Substitutions in a minibinder against an Actinomycetota virulence factor domain-containing protein

The target was a virulence factor domain-containing protein from Actinomycetota, possibly a single domain of it.

Target sequence: MSRRRTAELVVIWWRDIPAQVNAQLGRERHQIVLPERFQRAIDRAKRKAGITTAAADVAQWRRRSRPLTGDPAEAAAGEARRLEELYDRSRLARIAANGGHDPAGAESPHDTAPAASSPTPPSPEEIP

Starting binder: SESLKERIQRIFDKIFETIEKLQKLMERMKKSAGNGGSEEDEEEIKRLEKLYESYKEQFRELRAELDSQ

Folding the sequences together gives this model.
Amino acid sequence: MSRRRTAELVVIWWRDIPAQVNAQLGRERHQIVLPERFQRAIDRAKRKAGITTAAADVAQWRRRSRPLTGDPAEAAAGEARRLEELYDRSRLARIAANGGHDPAGAESPHDTAPAASSPTPPSPEEIP
Amino acid sequence: SESLKERIQRIFDKIFETIEKLQKLMERMKKSAGNGGSEEDEEEIKRLEKLYESYKEQFRELRAELDSQ
């Protein structure tokens, strides 16, 4: 049973730092790249972690998604605002100094969910 | 015409599409260890890594331009 008739809310992360919010329903797509301080935090985190190759960098990116109801544009804007408030400059600075890991990821910030332990990537190319 | 913000969003799309392609290739190479054909995969990875770095540079330039306004 497909639940994809509702919009899907996607947040793109580099380790524990969010970068973009995307809400999509069919061909309707609403993207919000988060403010510059988030990218600066990611860049700093890469340096602190000693990540110097594209391969190591690329391995850190994760897509986290969930279904949503309601207007995709409002959902994207709301999530972006929520992330901007949750990840203030102090918190981003601490995460970046720690190589992109948020030790105070308190209140279960969805990002600690073990995406890497999720063994079933939905790949349309993989046919037995 | 396309605004600076829209260009930033579009280039980020290209970045993430490239990231996903690279992640799939790297995962395939892990699963196919000893399967052969790694030379073609290595060349594709090198091409995509170069593209990724180029898109990241464009993204940073556009972002810096936007923030300077």
């Amino acid at each position: 049973m497909s639940r994809r008739r509702t919009a899907e809310l996607v947040v793109i992360w580099w380790r524990d730092i969010p970068a973009q919010v995307n809400a999509q329903l069919g061909r309707e797509r609403h993207q919000i790249v988060l403010p510059e301080r988030f990218q600066r935090a990611i860049d700093r985190a890469k340096r602190k972690a000693g990540i110097t190759t594209a391969a190591a960098d690329v391995a850190q990116w994760r897509r986290r998604s969930r279904p949503l109801t309601g207007d995709p544009a409002e959902a994207a804007a709301g999530e972006a605002r929520r992330l901007e408030e949750l990840y203030d400059r102090s918190r981003l600075a601490r995460i970046a100094a720690n190589g992109g890991h948020d030790p105070a990821g308190a209140e279960s910030p969805h990002d600690t969910a073990p995406a890497a332990s999720s063994p079933t990537p939905p790949s349309p190319e993989e046919i037995p | 015409s396309e605004s600076l913000k829209e260009r930033i969003q579009r280039i980020f799309d290209k970045i993430f599409e490239t990231i996903e392609k690279l992640q799939k290739l790297m995962e395939r190479m892990k699963k196919s260890a000893g399967n052969g054909g790694s030379e073609e995969d290595e060349e594709e990875i090198k091409r995509l890594e170069k593209l990724y770095e180029s898109y990241k540079e464009q993204f940073r330039e556009l972002r810096a331009e936007l923030d300077s306004q």

All structures were computed rather than measured, and every effect on binding is a prediction drawn from how a model judged the interface.

The first design introduced K56M and R60K in the binder's second helix. K56 had formed a salt bridge with target D57 while lying near the like-charged target K46, and R60 had paired with target D43. The design outperformed the start in silico and became the reference. M56 only grazed target Q39 and W61, while K60 kept the D43 bridge and rested against Q39. Relief of charge repulsion may have helped, though neither substitution was tested alone.

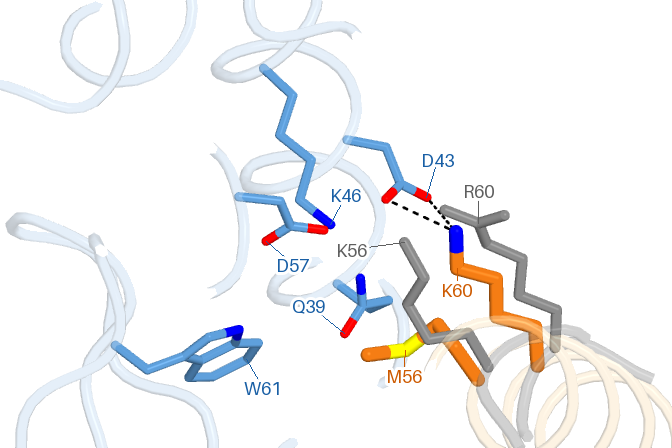
K56M and R60K near target Q39, D43, K46, D57 and W61, with old side chains gray, new ones orange and target residues blue. Only one of the repeated predictions is pictured each time, with dashes for its possible hydrogen bonds; the description keeps to bonds found in a majority of the models.

Q9I and Q23E replaced two first-helix glutamines. Q9 had hydrogen-bonded to target Q31, and Q23 to the backbone of target V58 and W61. The modelled interface deteriorated sharply. I9 retained only packing against Q31, and E23 traded the backbone bonds for a salt bridge with target R63. Lost hydrogen bonds at either site could be responsible; glutamate, unlike glutamine, cannot donate one to a backbone carbonyl.

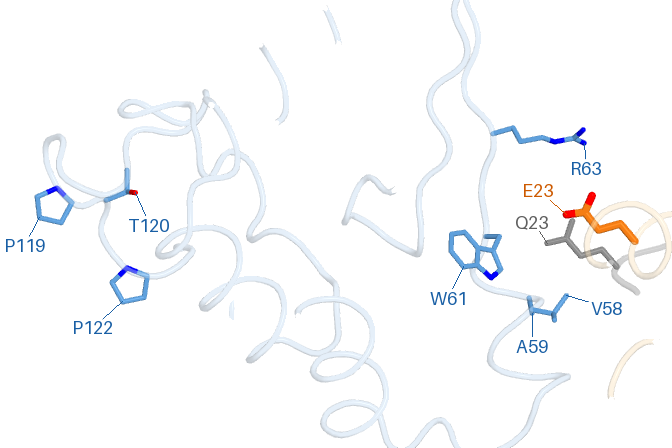
Q23E with target V58, A59, W61 and R63.

Next came E40M and Y52R in the second helix. E40 had no stable target contact, whereas Y52 hydrogen-bonded to target D57 and W61 and lay against D57 and V58. This design ranked far worse than the reference. R52 paired with D57 but lost the W61 bond and brought positive charge near target K46, which probably made it a poor replacement for the ring.

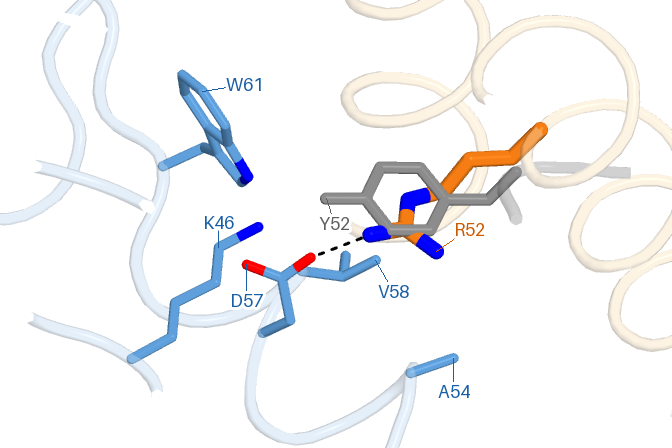
Y52R among target K46, A54, D57, V58 and W61.

F16L and K24A altered the first helix, where F16 touched target I12 and R63 and K24 had no steady partner. The pair was predicted to be neutral and was not kept. L16 still reached I12, suggesting that a smaller hydrophobic side chain sufficed there.

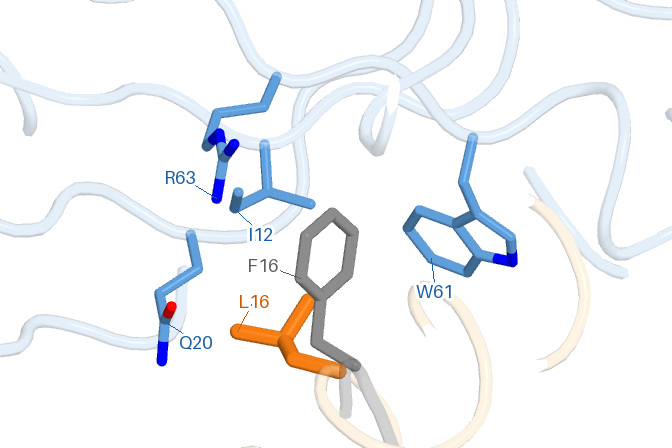
F16L beside target I12, Q20, W61 and R63.

E27L changed a first-helix residue with no lasting target contact, and A64G a second-helix residue that just brushed target E36. The ranking hardly moved, and the reference stood. Contacts were also unchanged, consistent with both positions being peripheral.

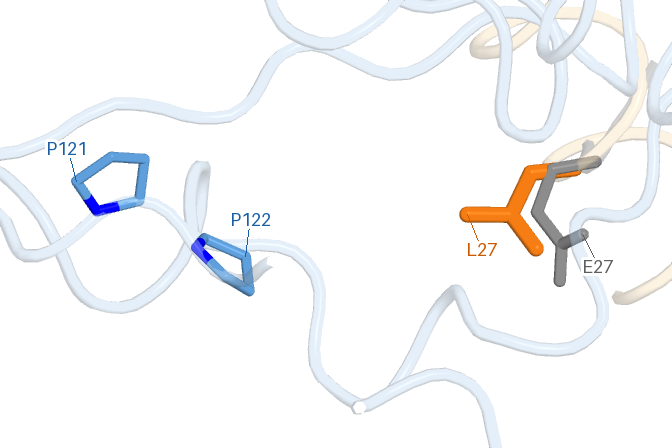
E27L with target P121 and P122.

F16L was then combined with R63L in the second helix. F16 lay against target I12 and R63, while the binder's own R63 only skimmed the target from V33 to E36. The modelled interface improved, and this design became the reference. L16 kept the I12 contact, and L63 settled against target V33, E36 and Q39, although binder E20 lost its salt bridge to target R63. Since F16L had appeared neutral earlier, the gain probably came from leucine packing where arginine had sat loosely.

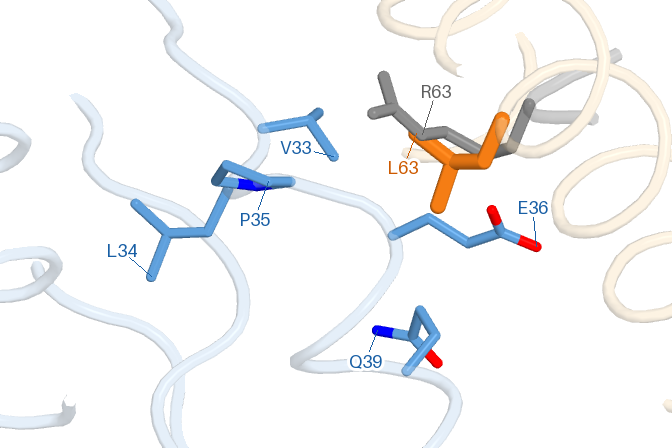
Binder R63L alongside target V33, L34, P35, E36 and Q39.

I19V shortened a first-helix side chain resting on target V58 and W61, and Y55D replaced a second-helix residue without a steady contact. The design ranked about level with the reference and was set aside. V19 touched the same two residues, so this hydrophobic patch apparently tolerated a slightly smaller partner.

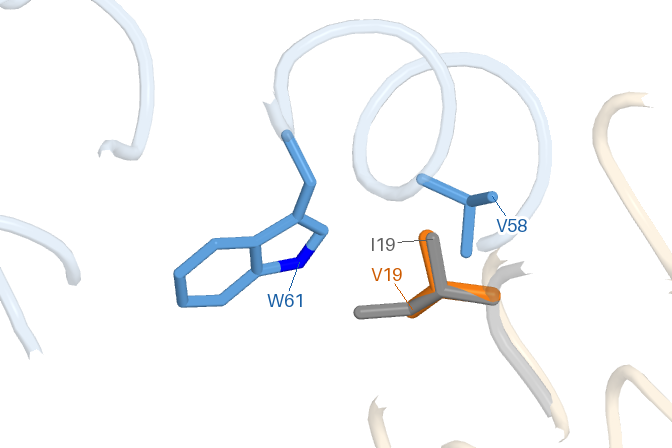
I19V next to target V58 and W61.

Q9N and A64S followed. Q9 had lain against target Q31 and hydrogen-bonded to its backbone, and A64 had scarcely reached target E36. The predicted effect was neutral, leaving the reference in place. The shorter N9 kept the packing without the bond, and binder F12 gained contact with target V33. That hydrogen bond seemed dispensable, which cast suspicion on Q23E in the earlier glutamine pair.

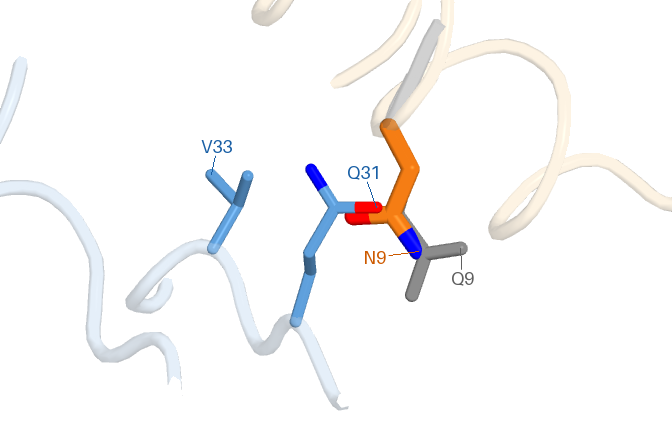
Q9N near target Q31 and V33.

Y52S and E53A trimmed neighbouring second-helix residues. Y52 had engaged target D57, V58 and W61, and E53 had touched target A54. In silico, the design underperformed by a wide margin. Neither new residue held a target contact, and binder Q23 lost its bond to the W61 backbone. Serine was presumably too short to stand in for the ring, though E53A may have contributed.

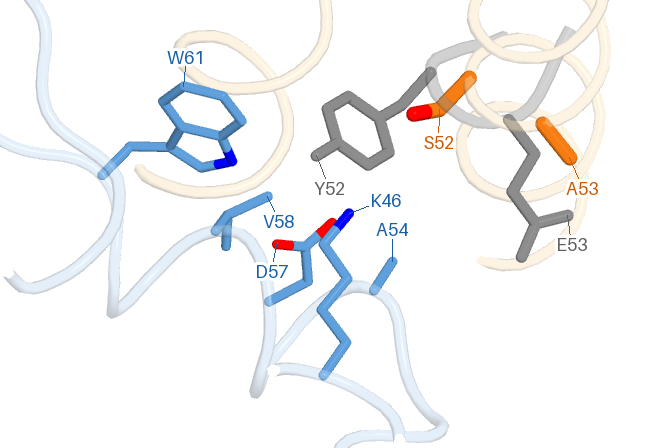
Y52S and E53A with target K46, A54, D57, V58 and W61.

L16Y and A64V enlarged the binder residues that touched target I12 and brushed target E36, respectively. The modelled interface was essentially as good as before, and neither was retained. Y16 stayed on I12, and V64 made fuller contact with E36. Position 16 thus appeared to accept aromatic and aliphatic side chains alike.

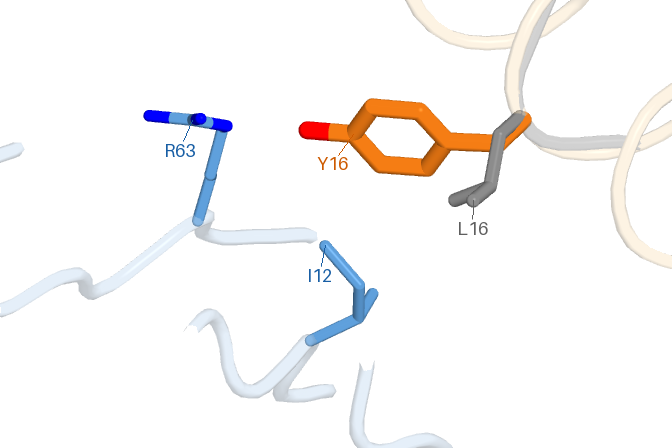
L16Y near target I12 and R63, with the old binder overlaid on the new pose.

I8V and D67E lay near opposite ends of the binder chain. I8 contacted target V33, and D67 sat against the like-charged target E36. The design ranked much like the reference, which stayed. V8 still met V33, while E67 added contact with target P35 and a hydrogen bond to the E36 backbone. Persisting repulsion and the loss of binder L63's contact with target Q39 may have offset these gains.

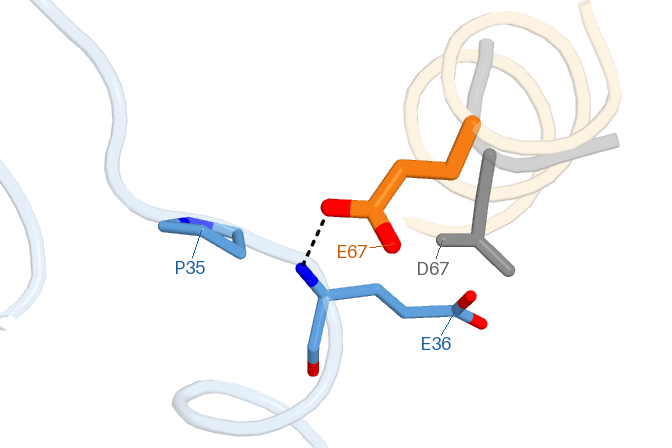
D67E beside target P35 and E36, with the old binder overlaid on the new pose.

Another design paired D13A with A64R. D13, in the first helix, had hydrogen-bonded to target Q31, and A64 had grazed target E36. The substitutions were predicted to be neutral and were not carried forward. A13 had no stable partner, and R64 leaned on E36, suggesting that the D13 bond mattered little.

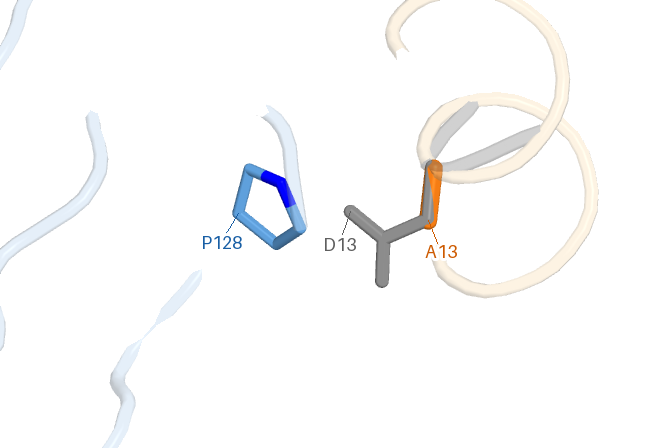
D13A and target P128, with the old binder overlaid on the new pose.

D13N and I19N placed asparagines where the binder had bonded to target Q31 and covered target V58 and W61. The result ranked far worse. N13 made no steady contact, N19 hardly reached V58 and W61, the pose shifted, and binder Q23 lost its W61 backbone bond. Because D13A and I19V had been tolerated, a polar amide facing the hydrophobic patch was the likelier cause.

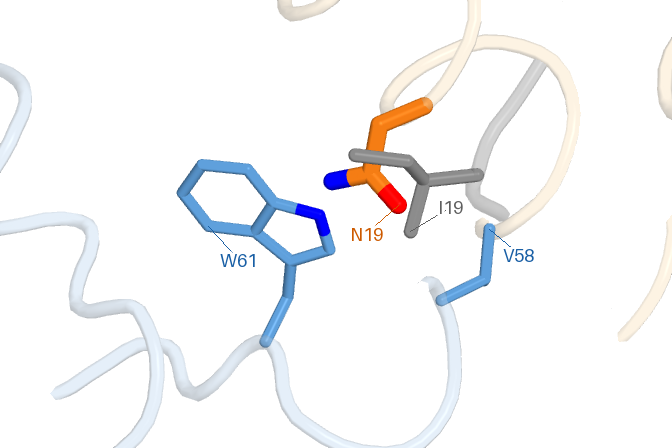
I19N with target V58 and W61.

Q23Y and L63A changed one residue in each helix. Q23 had bonded to the backbone of target V58 and W61, and L63 had nestled against target V33, E36 and Q39. The combination was predicted to be strongly deleterious. Y23 instead touched target P114 and A116, and A63 retained only a glancing contact with E36. Either the lost bonds or the lost packing could account for the decline.

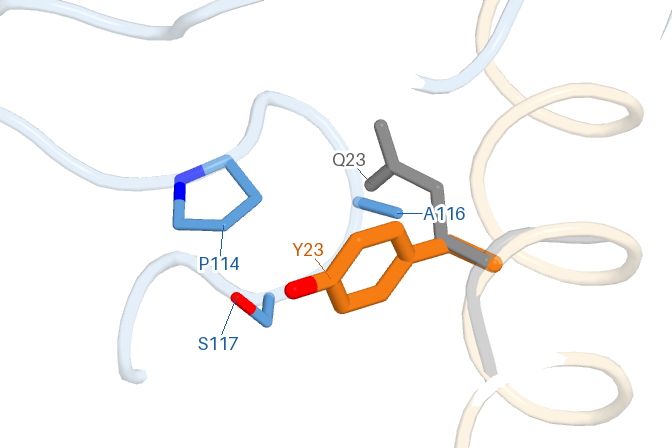
Q23Y near target P114, A116 and S117, with the old binder overlaid on the new pose.

E49D and L63F both fell in the second helix, where E49 touched target A54 and L63 met target V33, E36 and Q39. This design underperformed the reference in silico. D49 kept its contact, but F63 exchanged Q39 for target P35, and binder F12 moved from target I12 to V33. The bulkier ring may have fitted less well than leucine, although the effects were not separated.

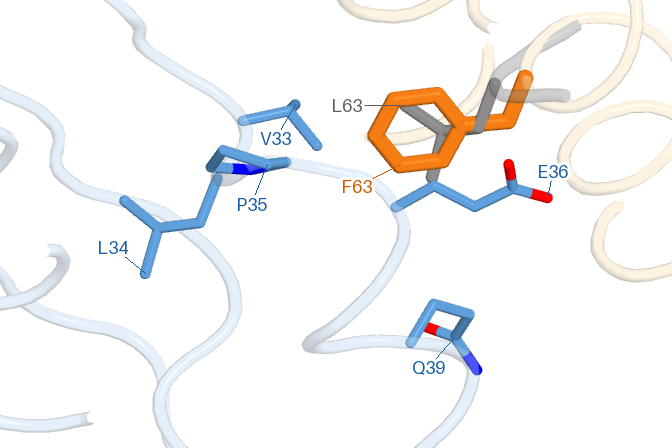
L63F among target V33, L34, P35, E36 and Q39.

Q9H and A64L revisited the binder residues that bonded to the target Q31 backbone and skimmed target E36. The ranking was about the same, so the reference remained. H9 preserved the bond and packing, while L64 contacted E36 and binder D67 ceased to. As with valine and arginine, extra contact from position 64 brought no apparent benefit.

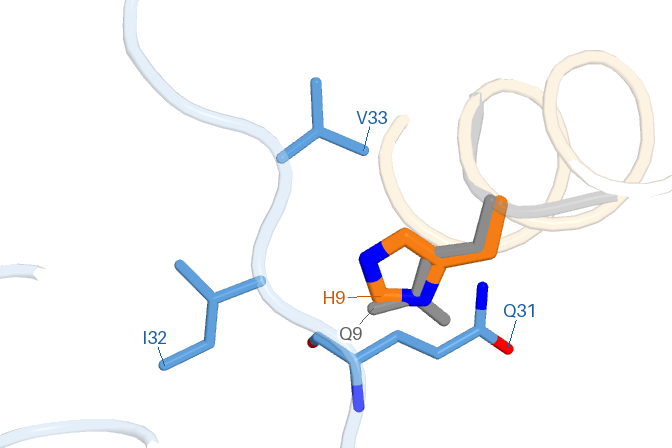
Q9H beside target Q31, I32 and V33, with the old binder overlaid on the new pose.

L22F and Y52F changed two binder residues lying against target V58; Y52 also touched target D57 and hydrogen-bonded to it and W61. The pair was predicted to be neutral and was not adopted. F22 spread over target A54, A55 and V58, and F52 covered A54, D57 and V58 without hydrogen bonds. Set beside the arginine and serine designs, this suggested that the ring mattered more than its hydroxyl, unless F22 masked a loss.

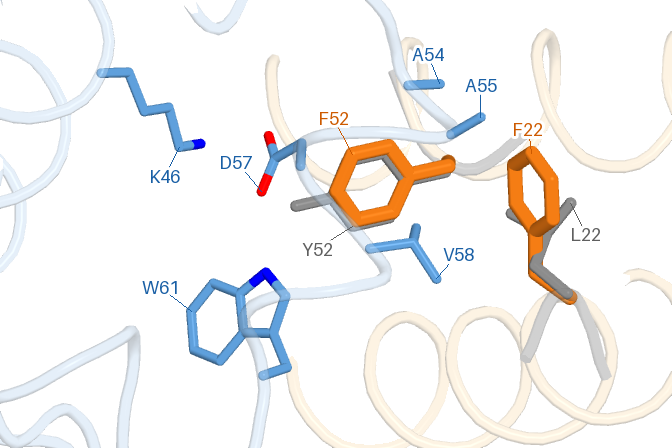
L22F and Y52F with target K46, A54, A55, D57, V58 and W61.

The best design carried F16L, K56M, R60K and R63L. It ranked far better than the start, and its interface was predicted with confidence.

Final binder: SESLKERIQRIFDKILETIEKLQKLMERMKKSAGNGGSEEDEEEIKRLEKLYESYMEQFKELLAELDSQ

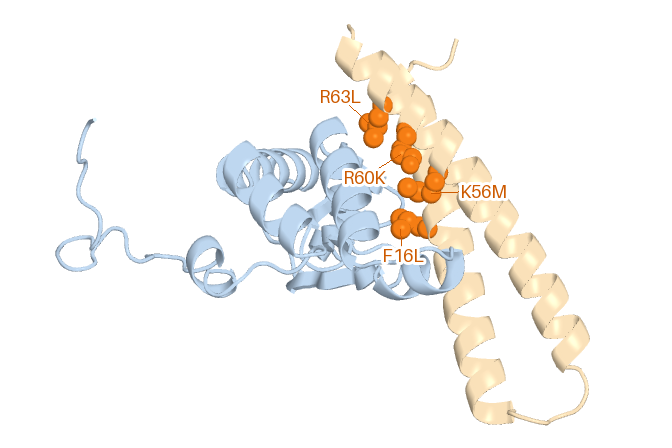
The final complex, with the target pale blue, the binder pale orange and side chains that differ from the start as orange spheres.

Overall, the predictions favored a binder that covered two target patches. Around target V58 and W61, they favored a hydrophobic residue at binder position 19 (isoleucine or valine), an aromatic ring at 52, and glutamine at 23 to hydrogen-bond with the backbone. Around target V33 and Q39, they favored leucine at binder position 63, alongside F59. Binder F12 and a leucine or aromatic residue at 16 covered target I12, though F12 and F59 were never varied. An uncharged residue at binder position 56 was favored together with a lysine at 60 paired with target D43, while binder positions 8, 13, 64 and 67 appeared more forgiving.

The changes to avoid, as inferred from paired substitutions, were a polar residue at binder position 19, glutamate or tyrosine at 23, a small or positively charged residue at 52, arginine, alanine or phenylalanine at 63, and positive charge close to target K46.